Q: The target is an integrase from Pseudomonas, with this sequence: MDVVKTLKPGKNGTKRLVEIYGDDLVAVRYRLDSKRQLSYTTVELIIERKPAPDKGINRTAQRIYQNRQTVGLRILRHETDLQRLVKSHGAKWQPARQVWLMRRGDAIKLGLSERIIEP

The starting binder is a nanobody, numbered sequentially along its chain: QVQLQESGGGLVQAGGSLRLSCAASGTDISDYLLGWYRQAPGKEREFVAAIDTRGYTNYADSVKGRFTISRDNAKNTVYLQMNSLKPEDTAVYYCAVFNLYSGGSYEFEYWGQGTQVTVSS

The two are predicted to dock like this:
């Protein structure tokens, strides 16, 4: 299923879902499944809250947190195949910094770790 | 239960070719990103190649033009064609099946046990 749109809680179109799920709602995503000719609305929910480990965030939670953060990718103008690849996975062009924005974890899985530019 | 089984590794002379296969069971790979990684003794595991659900690919600079990743969703299998092999390609090669975070809220990540590729000079 391809994600065609992601909305944060509070954006237009999320009010009913915020009323249903409250503070547990992390994101609303619209998806298309072309094989089945269906569209879906899906939600990402917090299903459990636990105290953070004493003295800070454990390494697993830190890795998950960092992998979900948006990073800039250095992709040159002539690297059109890489531009198509990242664009097809939801990367957005940021003209001010001349980078493609993508989640860190996705960039790593696509083999783009060496192109990551920290803010 | 998801299982990934690599095959096709072995000993080959420099300049030669090998084709690695990774057969999946317990999941349908057609919905997932597929990748190959490698690890030489005493080194960190490194990215080799990836192919997405639509067939778009990326390669490590060290293998571009020599290696080709492909997928056969009907056989539930991912391949790595390795040509013009060099001694520095010697490593254990792992296949992997992932989803991307942008594609869902649940992370799906499975790895094969690896297959040894040894390239002699």

A: All structures and outcomes here are computed predictions, with nothing measured in a lab.

Q: What does A50T+D52P, in CDR2, do?

A: Predicted binding is much weaker, so the starting design remains the baseline. Binder Asp52 lies against target Leu85 and hydrogen-bonds to His89, while binder Ala50 grazes target Lys109. The variant cannot be placed reliably. Proline cannot make that hydrogen bond and may distort the loop, though either mutation could be responsible.

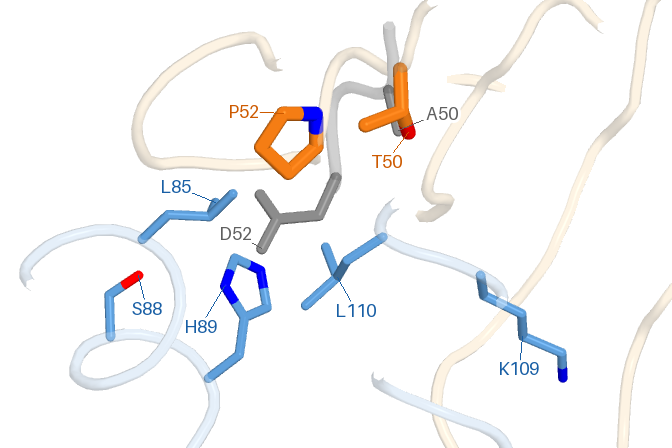
D52P and A50T near target Leu85, His89 and Lys109, with old side chains gray, new ones orange and target residues blue. Dashes in these pictures mark polar contacts in a single prediction; the description keeps to bonds found in a majority of the models.

Q: What about L100V+S102Y+E107G, in CDR3?

A: This step is predicted to be strongly deleterious and leaves no trustworthy pose. Binder Leu100 nestles among target His89, Asp106, Lys109 and Leu110, binder Ser102 hydrogen-bonds to the first two, and binder Glu107 skims target Lys109. Valine may be too short for its site, and tyrosine too bulky.

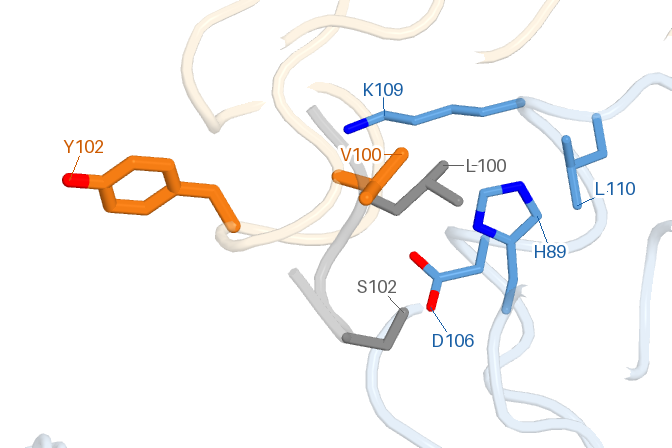
L100V and S102Y, overlaid on the baseline pose, with target His89, Asp106, Lys109 and Leu110.

Q: How does N58A+Y101L+S102G fare?

A: It is expected to reduce affinity greatly, and its placement is uncertain. Binder Asn58, in CDR2, touches target Leu82 and hydrogen-bonds to the backbone of Leu110 and Gly111, which an alanine side chain cannot do. The step also removes the binder's Tyr101 ring, which rests on target Arg68 and Arg103, and its Ser102 hydroxyl.

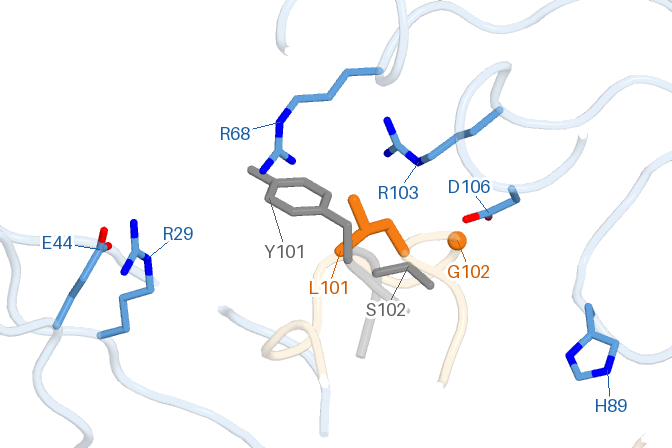
Y101L and S102G beside target Arg68, His89, Arg103 and Asp106.

Q: And F98E+L100H, both in CDR3?

A: The pair is predicted to be neutral and is not kept. Binder Phe98 leans on target Lys109; glutamate retains that contact and adds a salt bridge, but sits near the negative charge of target Asp106. Binder His100 only brushes target His89. The pose shifts, and binder Asp52 moves its hydrogen bond from target His89 to Ser88. Gains and losses may cancel.

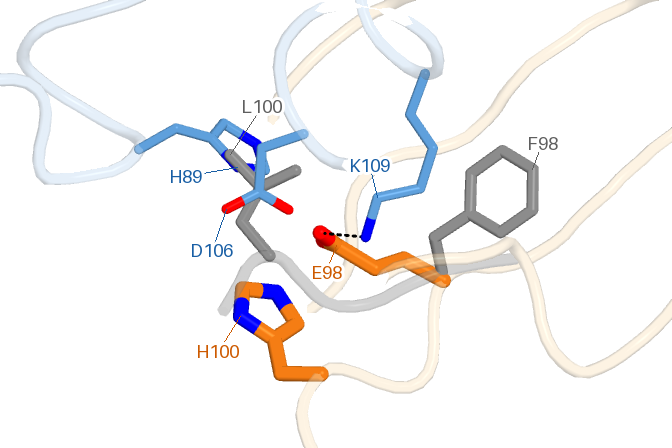
L100H and F98E with target His89, Asp106 and Lys109, the old binder overlaid on the new pose.

Q: What follows from S30D+R54S+L100E, one mutation in each CDR?

A: The predicted effect is strongly negative, with no dependable pose. In the baseline, binder Ser30 hydrogen-bonds to target Lys35, and binder Arg54 just reaches target Ser88. Glutamate at position 100 would put a charge into a partly hydrophobic site beside target Asp106, a plausible source of repulsion.

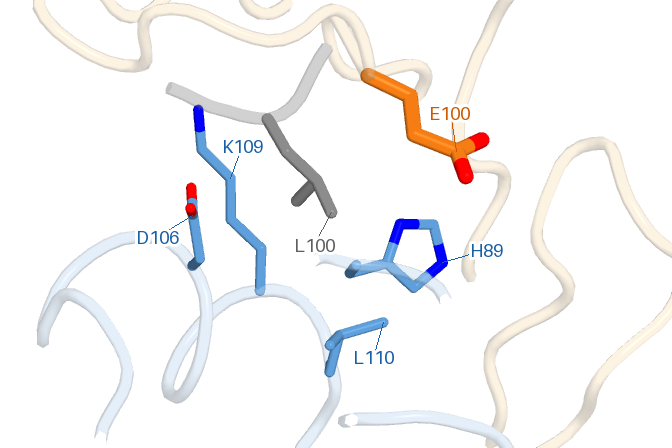
L100E, overlaid on the baseline pose, among target His89, Asp106, Lys109 and Leu110.

Q: What does R54D+Y101L+S105G do?

A: It is predicted to weaken binding sharply. On the binder, it reverses the charge at position 54, removes the Tyr101 ring and may loosen CDR3 at Ser105, which has faint contact with target Arg31, Glu44 and Arg68. Without a reliable pose, the cause stays open.

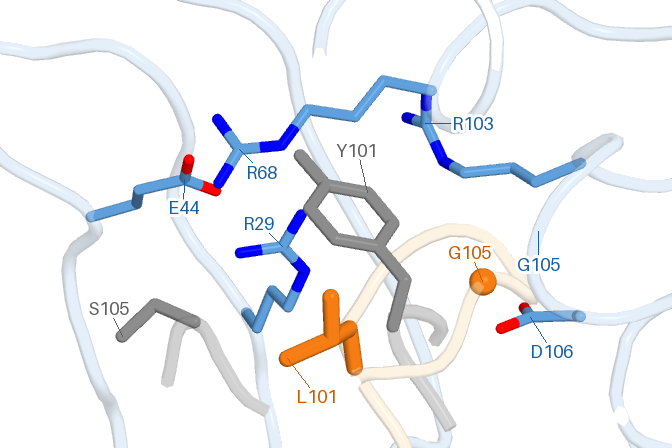
Y101L and S105G, overlaid on the baseline pose, near target Glu44, Arg68, Arg103 and Asp106.

Q: And the related R54D+Y101L+S102G?

A: Predicted binding is again far weaker, and the pose is unresolved. Every step containing Y101L has fared badly, so leucine may fit poorly where the binder's backbone bonds to target Asp106. It never appears alone, however.

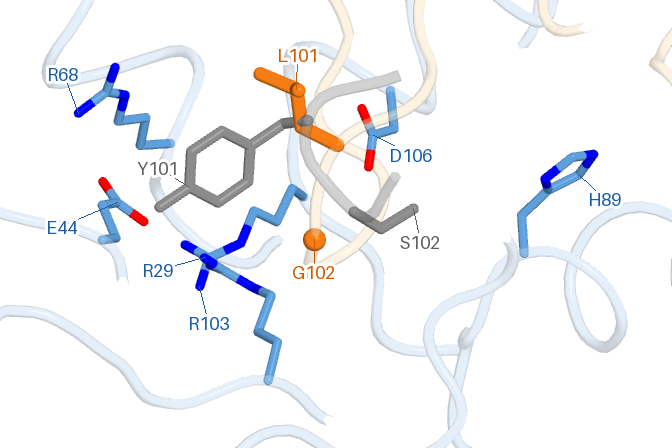
Y101L and S102G, overlaid on the baseline pose, with target Arg68, His89, Arg103 and Asp106.

Q: What happens with T57L+Y101A?

A: Predicted binding is stronger, and this becomes the baseline. Binder Ala101 gives up target Arg68 but still touches Arg103 and keeps its backbone bond to Asp106, so the ring appears dispensable. Binder Leu57, in CDR2, grazes target Leu82 as well as Leu85.

Elsewhere, binder Glu109 gains a salt bridge to target Lys109, binder Leu33 moves from target Lys109 and Leu110 to His89, and binder Ser30 loses its hydrogen bond. The small alanine may let CDR3 settle differently.

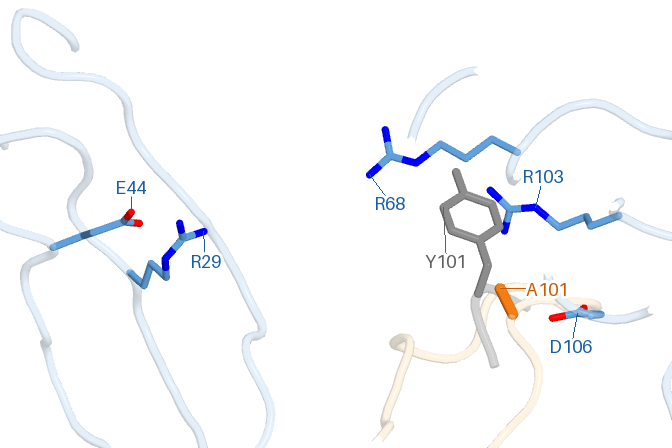
Y101A beside target Arg68, Arg103 and Asp106.

Q: From there, what about L33V+L57D+A101S?

A: This is predicted to be deleterious and is dropped. In CDR1, the shorter Val33 keeps only slight contact with target His89 and Leu110, while binder Asp57 has no steady partner. Binder Ser101 makes backbone hydrogen bonds to target Arg103 and Asp106 but loses alanine's packing. Reduced nonpolar contact may explain the result.

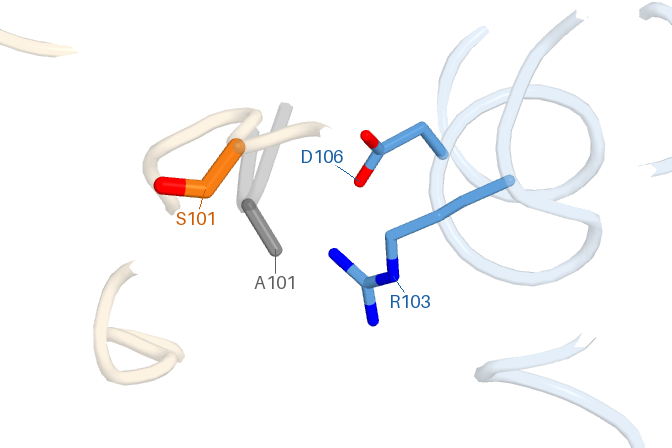
A101S with target Arg103 and Asp106.

Q: How does N58W+F98Q+E109D compare?

A: It is expected to reduce affinity greatly, and no convincing pose emerges. Tryptophan probably cannot reproduce binder Asn58's bond to the backbone of target Leu110. The other mutations both alter partners of target Lys109, removing the binder's Phe98 ring and shortening the acid that forms the salt bridge.

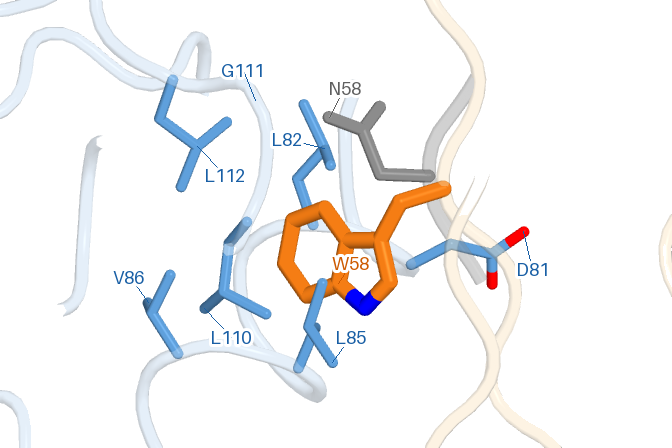
N58W, overlaid on the baseline pose, near target Leu82, Leu85, Leu110 and Gly111.

Q: What does Y56L+N99I+S102G give?

A: It is predicted to be beneficial and is carried forward. Binder Leu56, in CDR2, lies against target Arg84 and Leu85 as tyrosine does. In CDR3, Ile99 loses asparagine's faint contact with target Lys109, and Gly102 gives up a side-chain bond to target Asp106 while keeping the backbone one.

Binder Arg54 gains a hydrogen bond to target Ser88, and binder Leu33 moves from target His89 to Leu110. The mutated residues' own contacts do not explain the gain, but S102G is evidently tolerated in this company.

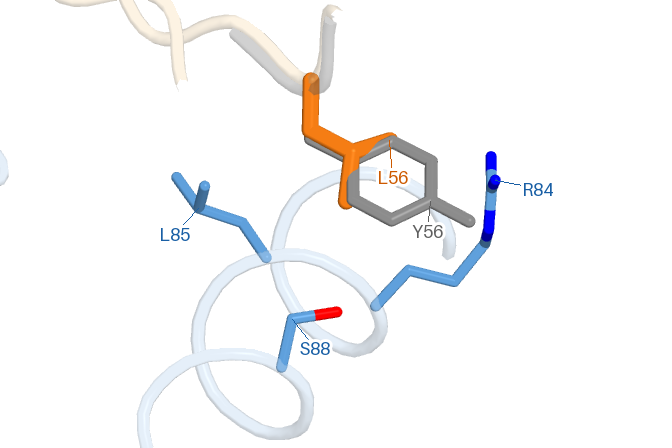
Y56L beside target Arg84, Leu85 and Ser88.

Q: And A101V+G102L?

A: The predicted effect is strongly negative. Both positions lose their backbone bonds to target Asp106 as the pose shifts, leaving binder Val101 without steady contact and Leu102 against target Val3. Binder Leu100 also parts from target Asp106 and Lys109, and binder Arg54 loses its hydrogen bond. This stretch seems to lack room for the larger pair.

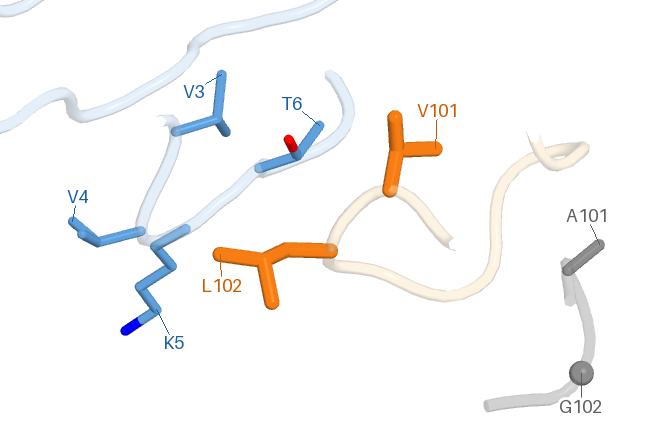
G102L and A101V with target Val3, Val4, Lys5 and Thr6, the old binder overlaid on the new pose.

Q: What about D52S+G102I?

A: Predicted binding is much weaker, again with a shifted pose. Binder Ser52 still touches target His89 but loses aspartate's hydrogen bond to it and the contact with Leu85. Binder Ile102 and Ala101 no longer bond to target Asp106, and the salt bridge to target Lys109 disappears. Both short reach at 52 and bulk at 102 could contribute.

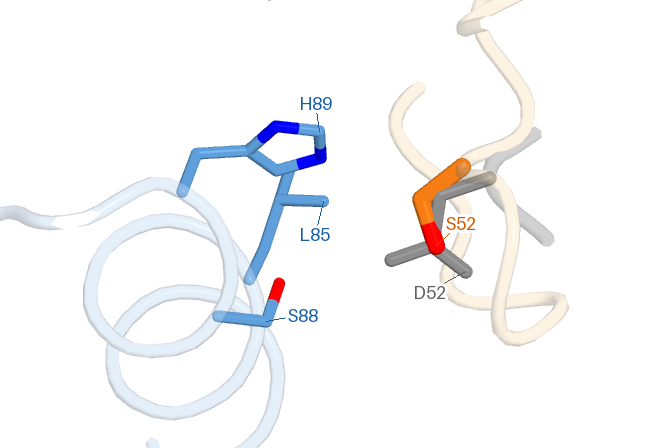
D52S near target Leu85, Ser88 and His89.

Q: How does L56I+N58F+F98W turn out?

A: It is predicted to weaken binding greatly, and the binder cannot be positioned with confidence. Phenylalanine lacks the amide that binder Asn58 offers the target backbone. Isoleucine changes the shape facing target Arg84 and Leu85, and tryptophan may crowd target Lys109.

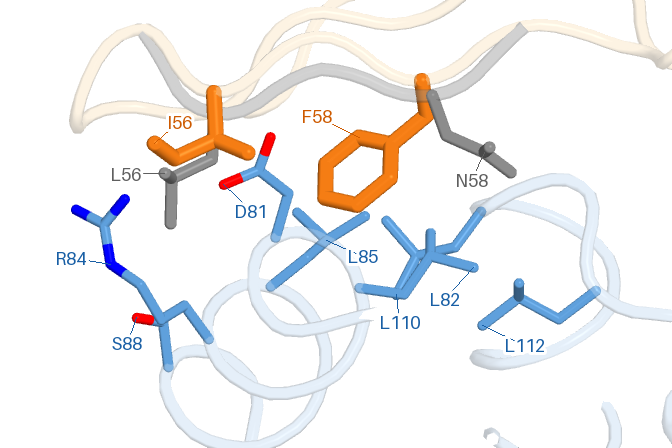
N58F and L56I, overlaid on the baseline pose, with target Leu82, Arg84, Leu85 and Leu110.

Q: And N58G+F98R+Y106G?

A: This too is predicted to be strongly deleterious, with no credible pose. Glycine removes binder Asn58's side chain, and arginine would bring positive charge next to target Lys109. Binder Tyr106, in CDR3, has no lasting target contact, so the other two mutations are likelier causes.

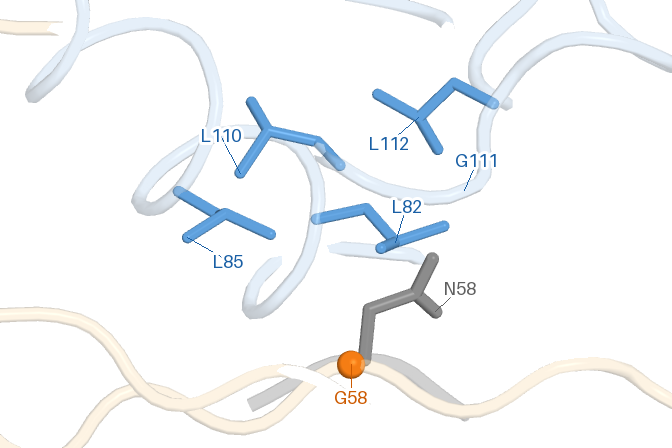
N58G, overlaid on the baseline pose, near target Leu82, Leu110 and Gly111.

Q: What does D52L+F98K do?

A: It is expected to reduce affinity sharply, and the pose is uncertain. Leucine resembles binder Asp52 in size, but its side chain cannot hydrogen-bond to target His89. Lysine in place of binder Phe98 may repel target Lys109.

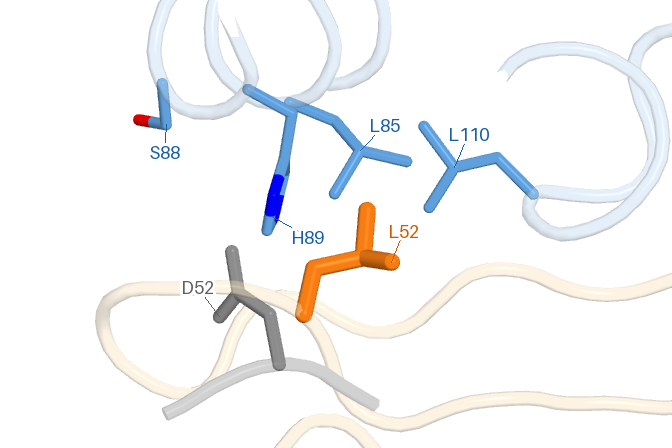
D52L, overlaid on the baseline pose, with target Leu85, Ser88, His89 and Leu110.

Q: What happens with L56Q+Y106G+F108Y?

A: This step is predicted to strengthen binding and becomes the baseline. Binder Gln56 preserves the contacts with target Arg84 and Leu85, and adds hydrogen bonds to target Ser88 and the Leu85 backbone. CDR3 positions 106 and 108 have no steady target contact before or after. Glutamine, which can pack with its stem and bond with its tip, is the likeliest contributor, though it is not tested alone.

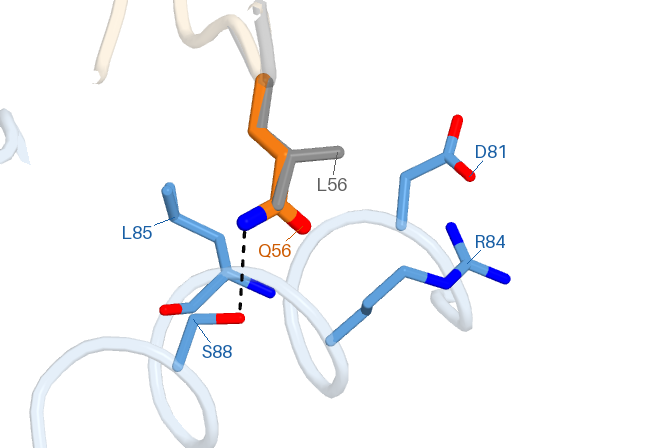
L56Q with target Arg84, Leu85 and Ser88, the old binder overlaid on the new pose.

Q: How about L100I+G103S+S105D, all in CDR3?

A: Predicted binding is far weaker. Binder Ile100 retains target Asp106, Lys109 and Leu110 but loses His89, and binder Ser103 lacks glycine's light touch on that histidine. Binder Asp105 loses serine's hydrogen bond to the backbone of target Val3, and the salt bridge to target Lys109 goes too. New contacts from binder Leu33, Asn58 and Ile99 apparently do not compensate.

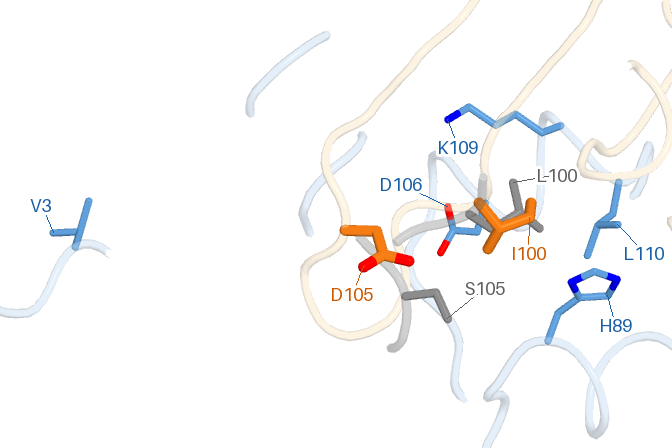
L100I and S105D with target Val3, His89, Asp106, Lys109 and Leu110.

Q: And Q56Y+G102S, which restores two starting residues?

A: The predicted effect is negative, so the baseline stands. Binder Tyr56 rests against target Leu85 and Ser88 without glutamine's hydrogen bonds. Binder Ser102 adds bonds to target Asp106 and the His89 backbone, and binder Leu33 and Asn58 also gain contacts. Losing glutamine may outweigh all this, or glycine may suit the loop better.

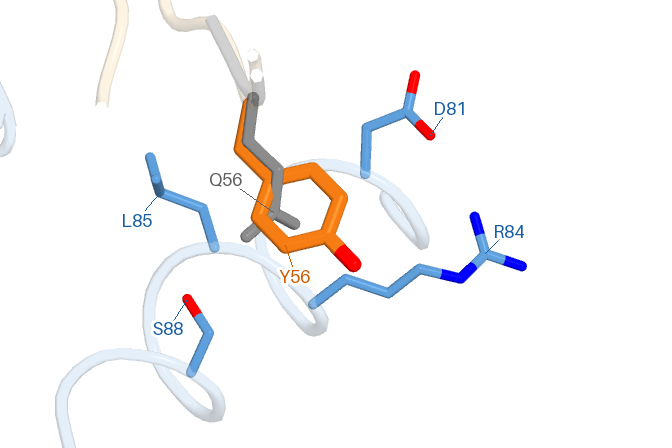
Q56Y beside target Asp81, Arg84, Leu85 and Ser88.

Q: Which design is best overall?

A: The one carrying Y56Q+T57L+N99I+Y101A+S102G+Y106G+F108Y. Its predicted binding is much stronger than the starting design's, and its interface is modelled with confidence.

Its sequence is: QVQLQESGGGLVQAGGSLRLSCAASGTDISDYLLGWYRQAPGKEREFVAAIDTRGQLNYADSVKGRFTISRDNAKNTVYLQMNSLKPEDTAVYYCAVFILAGGGSGEYEYWGQGTQVTVSS

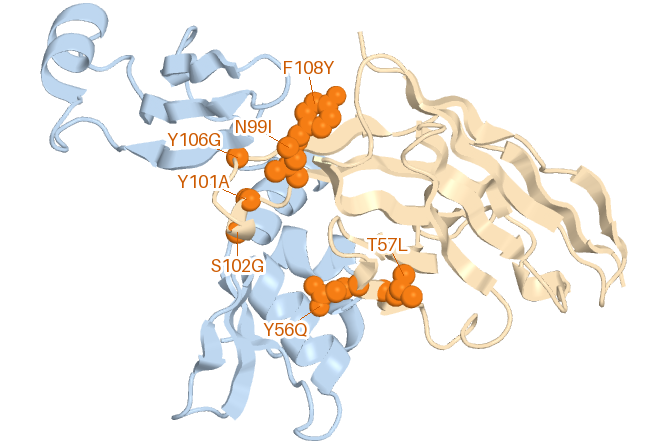
The final complex, with the target pale blue, the binder pale orange and side chains that differ from the start as orange spheres.

Q: What does this target want from a binder?

A: The predictions favor a grip on two helical stretches of the target, Leu82 to His89 and Asp106 to Leu110. Every step combines mutations, so preferences at single positions are inferences.

In CDR2, they favor polar side chains that both pack and hydrogen-bond: Asp52 for target His89, Gln56 for target Leu85 and Ser88, and Asn58 for target Leu82 and the Leu110 backbone. Binder Arg54 adds a bond to target Ser88.

In CDR3, they favor Leu100 bridging the two stretches, followed by small residues, Ala101 and Gly102, whose backbones bond to target Asp106. Binder Phe98 and Glu109 meet target Lys109 with a ring and an opposite charge, while binder Leu33 and framework Phe47 cover target Leu110.

On the binder, the predictions favor avoiding replacements for Asp52 or Asn58, positive charge at 98, valine, isoleucine or glutamate at 100, leucine or valine at 101, and bulky side chains at 102.